The target is a cupin domain-containing protein from Solirubrobacterales, possibly a single domain of it.

Target sequence: MHQPLSRSVVGPHDGEIITDRPGRTVRILVSGDEAITMTWSRFVEGEHGPDLHVHHEHTDAFYVVRGTMTYIFGTDDARRELTAGAGTVLVAPPDVPHSFWNAGPDEVVFLNIHTPDTNFAHYLRTRRDQIDWDGFDQFPPPPTGNRPGSDAIVVAPGAGEPGPDPATLVRYVGEDLVVTEEPDRLTISIPSSPGPDVVYLLNA

Starting antibody Fv, numbered sequentially along each chain: VH: QVQLQQSGAELMKPGASVKISCKATGYRFTLAAIAWVKQRPGHGLEWIGEIKPRTGKTNYNEKFKGKATFTADTSSNTAYMQLSSLTSEDSAVYYCARGFGNIPRFKYWGQGTTLTVSS VL: DIQMTQTTSSLSASLGDRVTISCRASQDISLYLNWYQQKPDGTVKLLIYYASVLHSGVPSRFSGSGSGTDYSLTISNLEQEDIATYFCQQDFEPPVTFGGGTKLEIK

Computed backbone of the complex, before any changes:
């Protein structure tokens, strides 16, 4: 209960290296917290995340920092494909199928936020270290689309509600995740958990 | 380790009310919904509903609206279910359960609380 | 509401047997099907979720299968501690509903 929170102010050069090769960089920005894991990733043209999958426990959220990413959400008749440019917020709640890749031509940089933590940092470390481990909350999608009443949320660049300050834009509000943006920072809040917000420095 | 500890057995008269508790330890209480489940002797399990502790938001099975009322106290990490206007039909074992986050897929269960309603 | 049916209410088998318990949903539930074990003392544990995913700490002699409306729990190499009642449950849509249970006894 009284474990220190690993939430902090982070920038584009911080974090623990998981992968660092010419086409792909993945770093853990926030870990050691039961409410959140956050990573920073850079993909060149042709790089992709996992095949179409679902999570049963955690919400999988994305912020595109620069470039453009292609996403698939849903299966069969519920399937949609979209492109997400810089400033897009994307949220896949549990049991929403999704996949993503960089169709190019430019590299994409994006943040990935998991809430709650479902051992994502451990999963990434075991992959890096070539340790066989199969406890991460990731599964093949169901034959049908999304669970009824559960859809992906996509917030276009610049979209959201005004915050308490004129410079603040409330980009996403959910039970387990709030994303707010100012010109120089993105703030990630976990309403279900006490402790400081995570701040990502957009222009550092 | 995650544990859900329920209050003890209750013997009640028709027309009374009872409040059953479910104390959560081993995780952050506000990260997951607490569900309540009824089991009558010789019958299956019935989902009564759930409460999300952070917000106090509830979702009741229509069958139990007006019978059951859920509350949660985040300062004591305890969920409560109150059953009102008791009849013999309310005699059952009642479980609290915790899902995968807010998904009603019950990873952890309390030990059960036996309620007997007799005149 | 989605009805879950376990047509076999009780079942007797010998130690070491392979046992299959069936569960049928009144509509396609797209793998959103869980299995629980209730011991005679009332203790309830999750065995299988998402039709076939074995919950952490559950012995590998338990397995789940099925799709659409028809699902099964299989216990291979039956052991004494497997004396219990087994319930299926859908989490596809509220209200979540359970099967009537299958009580397993050892001969």
């Amino acid at each position: 209960m009284h474990q220190p929170l690993s939430r902090s102010v982070v920038g584009p050069h911080d974090g623990e290296i998981i992968t660092d090769r010419p086409g792909r960089t993945v770093r853990i920005l926030v870990s050691g917290d039961e409410a959140i894991t956050m990573t920073w990733s850079r993909f060149v043209e042709g790089e992709h995340g996992p095949d179409l999958h679902v999570h049963h426990e955690h919400t999988d959220a994305f912020y595109v920092v620069r470039g453009t990413m292609t996403y698939i959400f849903g299966t069969d008749d519920a399937r949609r494909e979209l492109t997400a440019g810089a400033g897009t917020v994307l949220v896949a709640p549990p049991d929403v199928p999704h996949s993503f890749w960089n169709a190019g031509p430019d590299e994409v940089v994006f943040l990935n936020i998991h809430t709650p933590d479902t051992n994502f940092a451990h999963y990434l470390r075991t992959r890096r270290d070539q340790i066989d481990w199969d406890g991460f909350d990731q599964f093949p999608p169901p034959p049908t689309g999304n669970r009824p009443g559960s859809d992906a949320i996509v917030v276009a660049p610049g979209a959201g509600e005004p915050g308490p300050d004129p410079a603040t834009l409330v980009r996403y509000v959910g039970e387990d995740l709030v994303v707010t943006e100012e010109p120089d920072r993105l703030t990630i809040s976990i309403p279900s958990s006490p402790g400081p917000d995570v701040v990502y420095l957009l222009n550092a | 380790q995650v544990q859900l500890q329920q209050s003890g057995a209750e013997l009640m008269k028709p027309g009374a009310s009872v409040k059953i508790s479910c104390k959560a330890t081993g995780y952050r209480f506000t990260l997951a919904a607490i569900a309540w489940v009824k089991q009558r002797p010789g019958h299956g399990l019935e989902w009564i509903g759930e409460i999300k502790p952070r917000t106090g938001k509830t979702n009741y099975n229509e069958k139990f609206k007006g019978k059951a009322t859920f509350t949660a106290d985040t300062s004591s990490n305890t969920a409560y279910m109150q059953l009102s206007s008791l009849t013999s039909e309310d005699s059952a074992v009642y479980y609290c359960a915790r899902g995968f986050g807010n998904i009603p897929r019950f990873k952890y269960w309390g030990q059960g609380t036996t309620l007997t309603v007799s005149s | 509401d989605i009805q879950m049916t376990q047509t076999t209410s009780s079942l007797s088998a010998s130690l070491g047997d392979r046992v299959t318990i069936s569960c049928r949903a009144s509509q396609d539930i797209s793998l959103y099907l869980n299995w629980y074990q209730q011991k005679p003392d009332g203790t309830v544990k999750l065995l299988i979720y998402y039709a076939s995913v074995l919950h952490s700490g559950v012995p590998s002699r338990f397995s789940g299968s099925g799709s659409g409306t028809d699902y099964s729990l299989t216990i291979s190499n039956l052991e004494q501690e497997d004396i219990a009642t087994y319930f299926c449950q859908q989490d596809f849509e509220p209200p979540v509903t359970f099967g009537g249970g299958t009580k397993l006894e050892i001969k």

All structures and effects on binding described here are computed, and none has been tested by experiment.

## Variant 1: VH Lys57

After VH Lys57→Asn, how well does the starting antibody bind?

Prediction: Probably better than before. Lys57, in CDR-H2, only grazes the target's Glu175, and Asn makes no lasting contact, so the contacts do not explain the gain. This variant becomes the template, the best design so far, on which further substitutions are made.

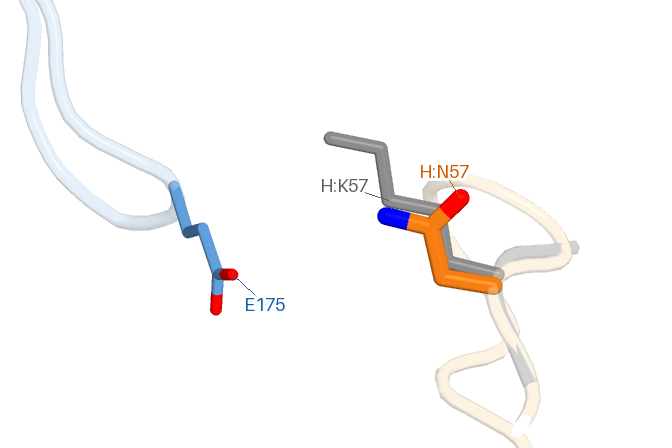
VH Lys57→Asn near target Glu175, with the old side chain gray, the new one orange and target residues blue. Here and below, any dashes link polar atoms that lie close in one sampled model; some don't hold up in repeat predictions, and the text doesn't count them.

## Variant 2: VH Arg54 and Gly101

Which binds more strongly, the template or a variant with VH Arg54→Tyr and Gly101→Lys?

Prediction: The variant appears stronger. In CDR-H2, Tyr54 gives up arginine's hydrogen bond to the backbone of target Glu175 but still rests against Pro191 and Ser192. In CDR-H3, Gly101 hardly reaches target Glu57, whereas Lys lies against Pro116 and Asp176.

An aromatic ring suits a proline surface, and lysine may fill empty space beside an acidic residue. Either could account for the gain, and both enter the template.

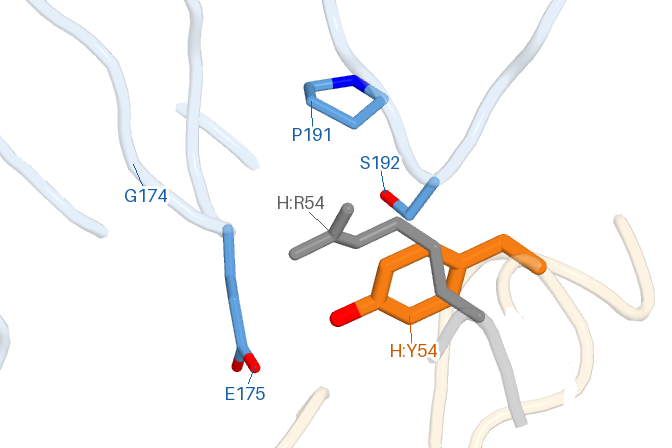
VH Arg54→Tyr beside target Glu175, Pro191 and Ser192.

## Variant 3: VH Arg28 and VL Tyr50

Does binding survive VH Arg28→Gln with VL Tyr50→Asp intact?

Prediction: No, it weakens greatly. Arg28, in CDR-H1, forms salt bridges with target Asp33 and Glu34. Neutral Gln keeps hydrogen bonds to Glu34 and Ser193 but cannot pair charges. In CDR-L2, Asp50 hydrogen-bonds to target His56, replacing tyrosine's packing on His56 and Pro142. The lost charge, the lost ring or both may be responsible, and the template stays.

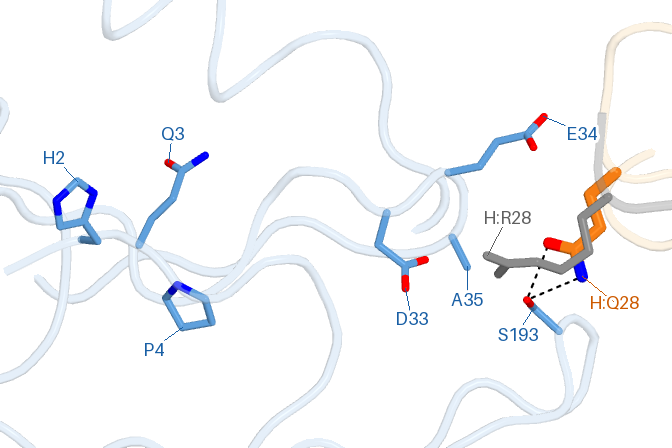
VH Arg28→Gln near target Asp33, Glu34 and Ser193.

## Variant 4: VH Phe100

Does VH Phe100→Tyr leave the antibody binding more or less strongly than the template?

Prediction: Much less strongly. Both rings pack against target Glu57 from CDR-H3, so the contacts offer no clear cause. The added hydroxyl may be hard to accommodate there. Phe100 is kept.

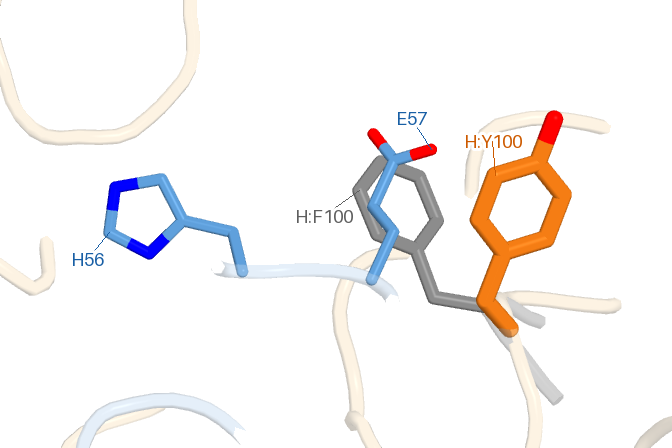
VH Phe100→Tyr beside target His56 and Glu57.

## Variant 5: VH Leu31 and Tyr54

After VH Leu31→Ala and Tyr54→Trp, how well does the antibody bind?

Prediction: Probably less well than before. Leu31, in CDR-H1, covers target Glu34 and Ala35, while the shorter Ala has no stable contact. Trp54, despite its size, retains target Ser192 but loses Pro191. Poorer packing at either site could explain the decline, and neither substitution is adopted.

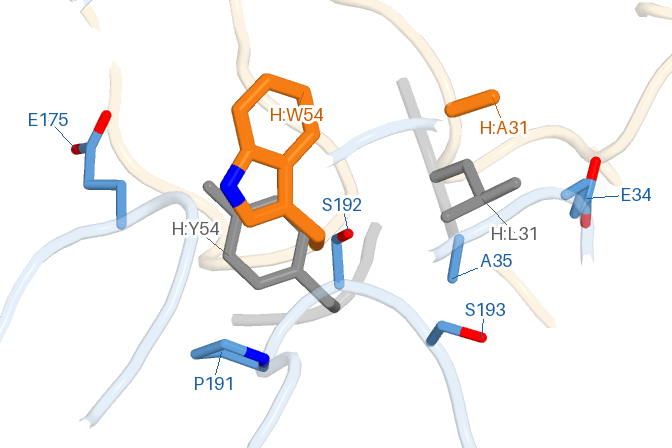
VH Leu31→Ala and Tyr54→Trp with target Glu34, Ala35, Pro191 and Ser192.

## Variant 6: VL Tyr32 and Tyr49

Set VL Tyr32→Gly with Tyr49→Lys against the template: which binds more strongly?

Prediction: The template, by a wide margin. Tyr32, in CDR-L1, packs against target Asp95 and Arg147, and the framework residue Tyr49 against His56 and Phe139. The variant cannot be placed reliably on the target, so its contacts are unknown. Removing both rings plausibly takes away much of VL's support, and the tyrosines stay.

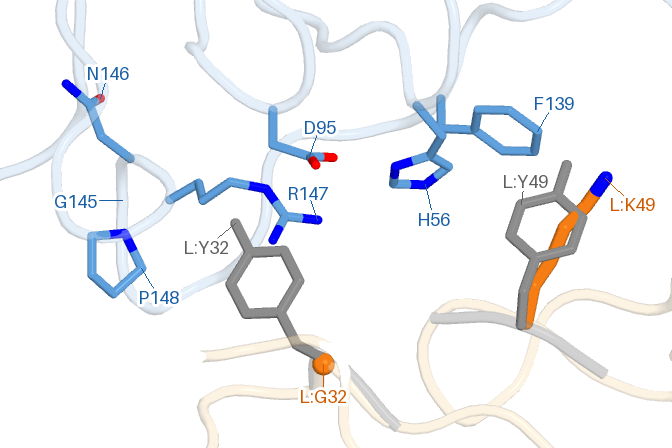
VL Tyr32→Gly and Tyr49→Lys, laid onto the template's pose, near target His56, Asp95, Phe139 and Arg147.

## Variant 7: VH Tyr27

Does binding hold up after VH Tyr27→Ser?

Prediction: No, it falls sharply. Either residue merely brushes target Glu34, but nearby, VH Arg28 loses a backbone hydrogen bond to Glu34 and VH Leu31 loses its packing on target Ala35. This suggests that Tyr27 shapes CDR-H1 so that its neighbors can reach the target. It remains in the template.

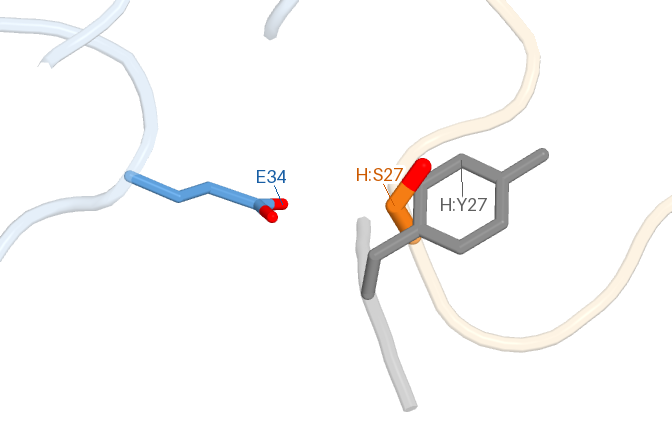
VH Tyr27→Ser near target Glu34.

## Variant 8: VL Leu31 and Val53

With VL Leu31→Val and Val53→Ile, is the antibody a stronger or a weaker binder than the template?

Prediction: A weaker one. In CDR-L1, Val31 keeps leucine's contact with target Pro143 and adds Pro142. In CDR-L2, Ile53 meets target Phe139 as Val did. VH Lys101 even gains a salt bridge to target Asp176. These contacts do not explain the loss, and the template is unchanged.

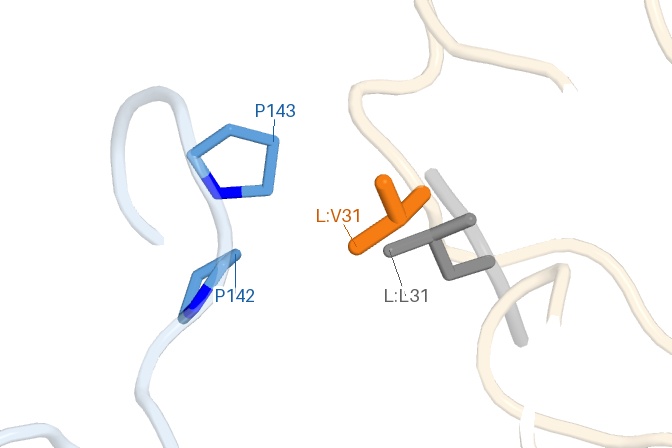
VL Leu31→Val beside target Pro142 and Pro143.

## Variant 9: VH Asn102 and VL Phe92

With VH Asn102→Arg and VL Phe92→Leu, how well does the antibody bind?

Prediction: Probably better than before. Asn102, in CDR-H3, scarcely meets target Glu175, whereas Arg lies against Pro94 and forms a salt bridge with Asp176. Neighboring VH Lys101 gains a hydrogen bond to target Ser192. In CDR-L3, Leu92 preserves phenylalanine's packing on target Pro148.

The new charge pair is an appealing explanation, but Arg102 is never tried alone. Both substitutions join the template.

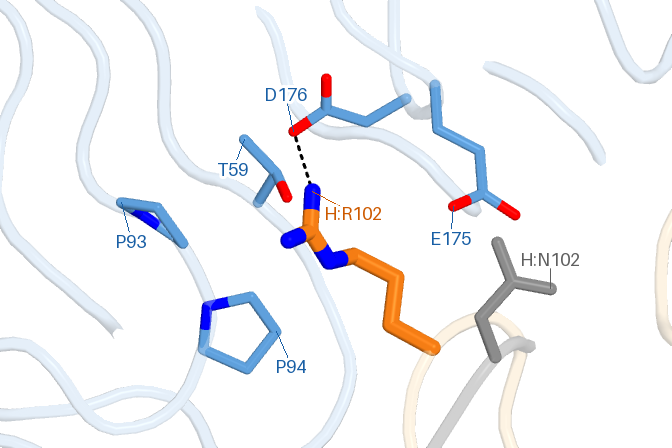
VH Asn102→Arg among target Pro94, Glu175 and Asp176.

## Variant 10: VH Lys101 and VL Tyr32

Which binds more strongly, a variant with VH Lys101→Leu and VL Tyr32→Phe, or the template?

Prediction: The template appears far stronger. Leu101 still packs on target Pro116 but lacks lysine's hydrogen bonds to Thr115, Ser192 and the Asp176 backbone. Phe32 stays against target Asp95 and Arg147, but loses Pro148 and the hydrogen bond to the Arg147 backbone. Both substitutions remove a polar tip, suggesting that nonpolar bulk is not enough at one or both sites. Neither is kept.

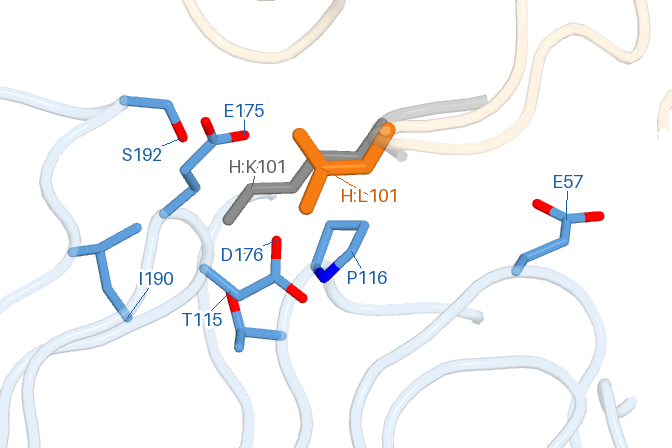
VH Lys101→Leu near target Thr115, Pro116, Asp176 and Ser192.

## Variant 11: VH Tyr27 and Arg28

Does binding survive VH Tyr27→Phe with Arg28→His intact?

Prediction: No, it becomes much weaker. Phe27, like Tyr, only skims target Glu34. His28 still contacts Glu34, but the salt bridges to Asp33 and Glu34 disappear, as does the contact with Ser193. Histidine is shorter than arginine and usually uncharged, so it probably suits this acidic pair poorly, although Phe27 may also contribute. The template stands.

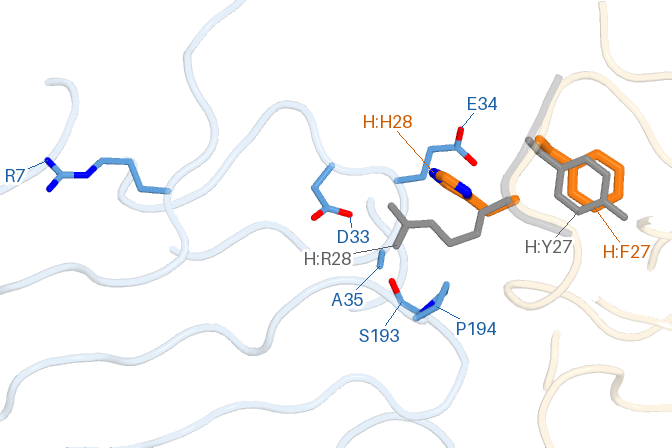
VH Tyr27→Phe and Arg28→His near target Asp33, Glu34 and Ser193.

## Variant 12: VH Arg105

Does the antibody bind better or worse with VH Arg105→Tyr?

Prediction: Far worse. Arg105, in CDR-H3, hydrogen-bonds to the backbone of target His56 and forms a salt bridge with Asp95. With Tyr, no dependable bound arrangement emerges. Arginine's reach and charge seem to outweigh any repulsion from nearby target Arg147, and it is retained.

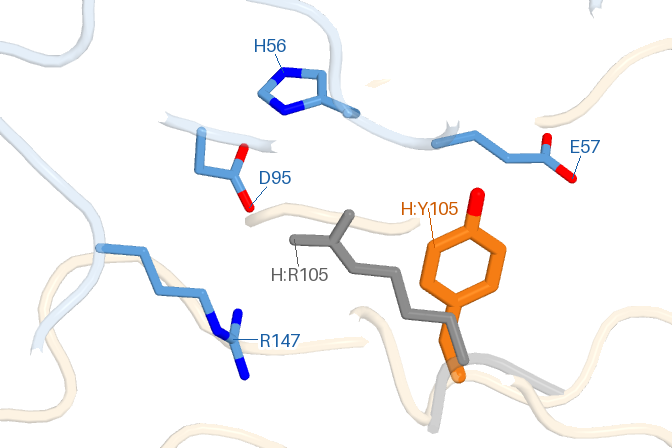
VH Arg105→Tyr, laid onto the template's pose, near target His56, Asp95 and Arg147.

## Variant 13: VH Thr55

After VH Thr55→Ser, how well does the antibody bind?

Prediction: Probably about as well as before. Neither residue at this CDR-H2 position has a persistent target contact, which may be why losing a methyl group matters little. VH Tyr54 gains a hydrogen bond to target Glu175 without evident benefit. The template keeps Thr55.

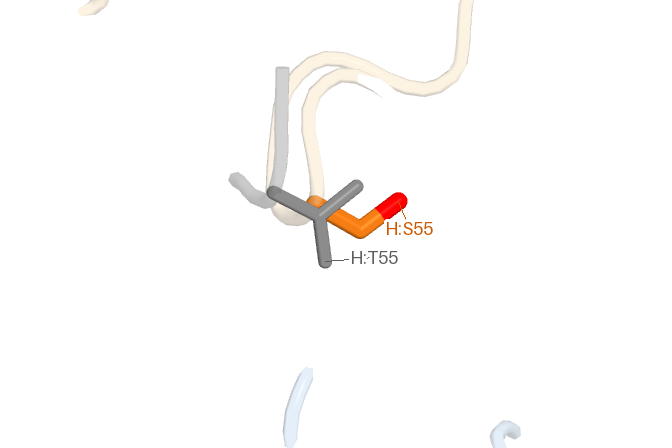
VH Thr55→Ser, with no target residue close enough to draw.

## Variant 14: VH Tyr27 and VL Tyr49

Compare VH Tyr27→Leu plus VL Tyr49→Arg with the template: which binds more strongly?

Prediction: The template, by far. In the template, Tyr27 only grazes target Glu34, while Tyr49 packs on target His56. The variant's position on the target is too uncertain to assign contacts. A distorted CDR-H1, the loss of the ring against His56, or both could be the cause, and neither substitution is carried forward.

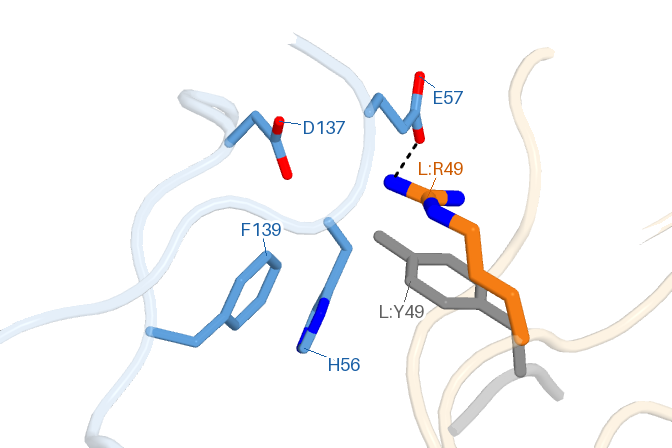
VL Tyr49→Arg near target His56, Glu57 and Phe139.

## What the target asks of a binder

The best design is variant 9, predicted to bind far better than the starting antibody and modeled with a confident interface. It carries VH Arg54→Tyr, Lys57→Asn, Gly101→Lys and Asn102→Arg, with VL Phe92→Leu.

Final sequence: VH: QVQLQQSGAELMKPGASVKISCKATGYRFTLAAIAWVKQRPGHGLEWIGEIKPYTGNTNYNEKFKGKATFTADTSSNTAYMQLSSLTSEDSAVYYCARGFKRIPRFKYWGQGTTLTVSS VL: DIQMTQTTSSLSASLGDRVTISCRASQDISLYLNWYQQKPDGTVKLLIYYASVLHSGVPSRFSGSGSGTDYSLTISNLEQEDIATYFCQQDLEPPVTFGGGTKLEIK

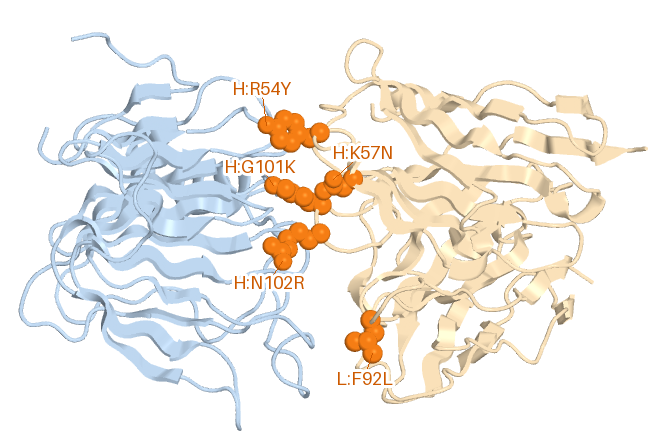
The final complex, with the target pale blue, the binder pale orange and side chains that differ from the start as orange spheres.

The predictions favor long, positively charged side chains facing the target's acidic residues: VH Arg28 at Asp33 and Glu34, Arg105 at Asp95, and Lys101 and Arg102 around Asp176. Of these, only Arg105 is probed alone. VH Lys52 and Lys107 and VL Asp91 pair with target Glu175, Glu57 and Arg147, respectively, but are never varied.

They also favor well-fitted rings: VH Phe100 at target His56 and Glu57, VH Tyr54 at Pro191, VL Tyr32 at Arg147, and VL Tyr49 and Tyr50 at His56. Leucines at VH 31, VL 31 and VL 92 cover target Ala35, Pro143 and Pro148, and VL Val53 meets Phe139. VH Tyr27 seems to support its loop, while VH 55 tolerates Ser.

The modeled outcomes argue against neutralizing the basic residues that reach acidic patches, replacing the VL tyrosines with small or charged residues, or shrinking VH Tyr27. They also caution against assuming that a similar side chain is safe, since a single added hydroxyl at VH 100 brings a large predicted loss.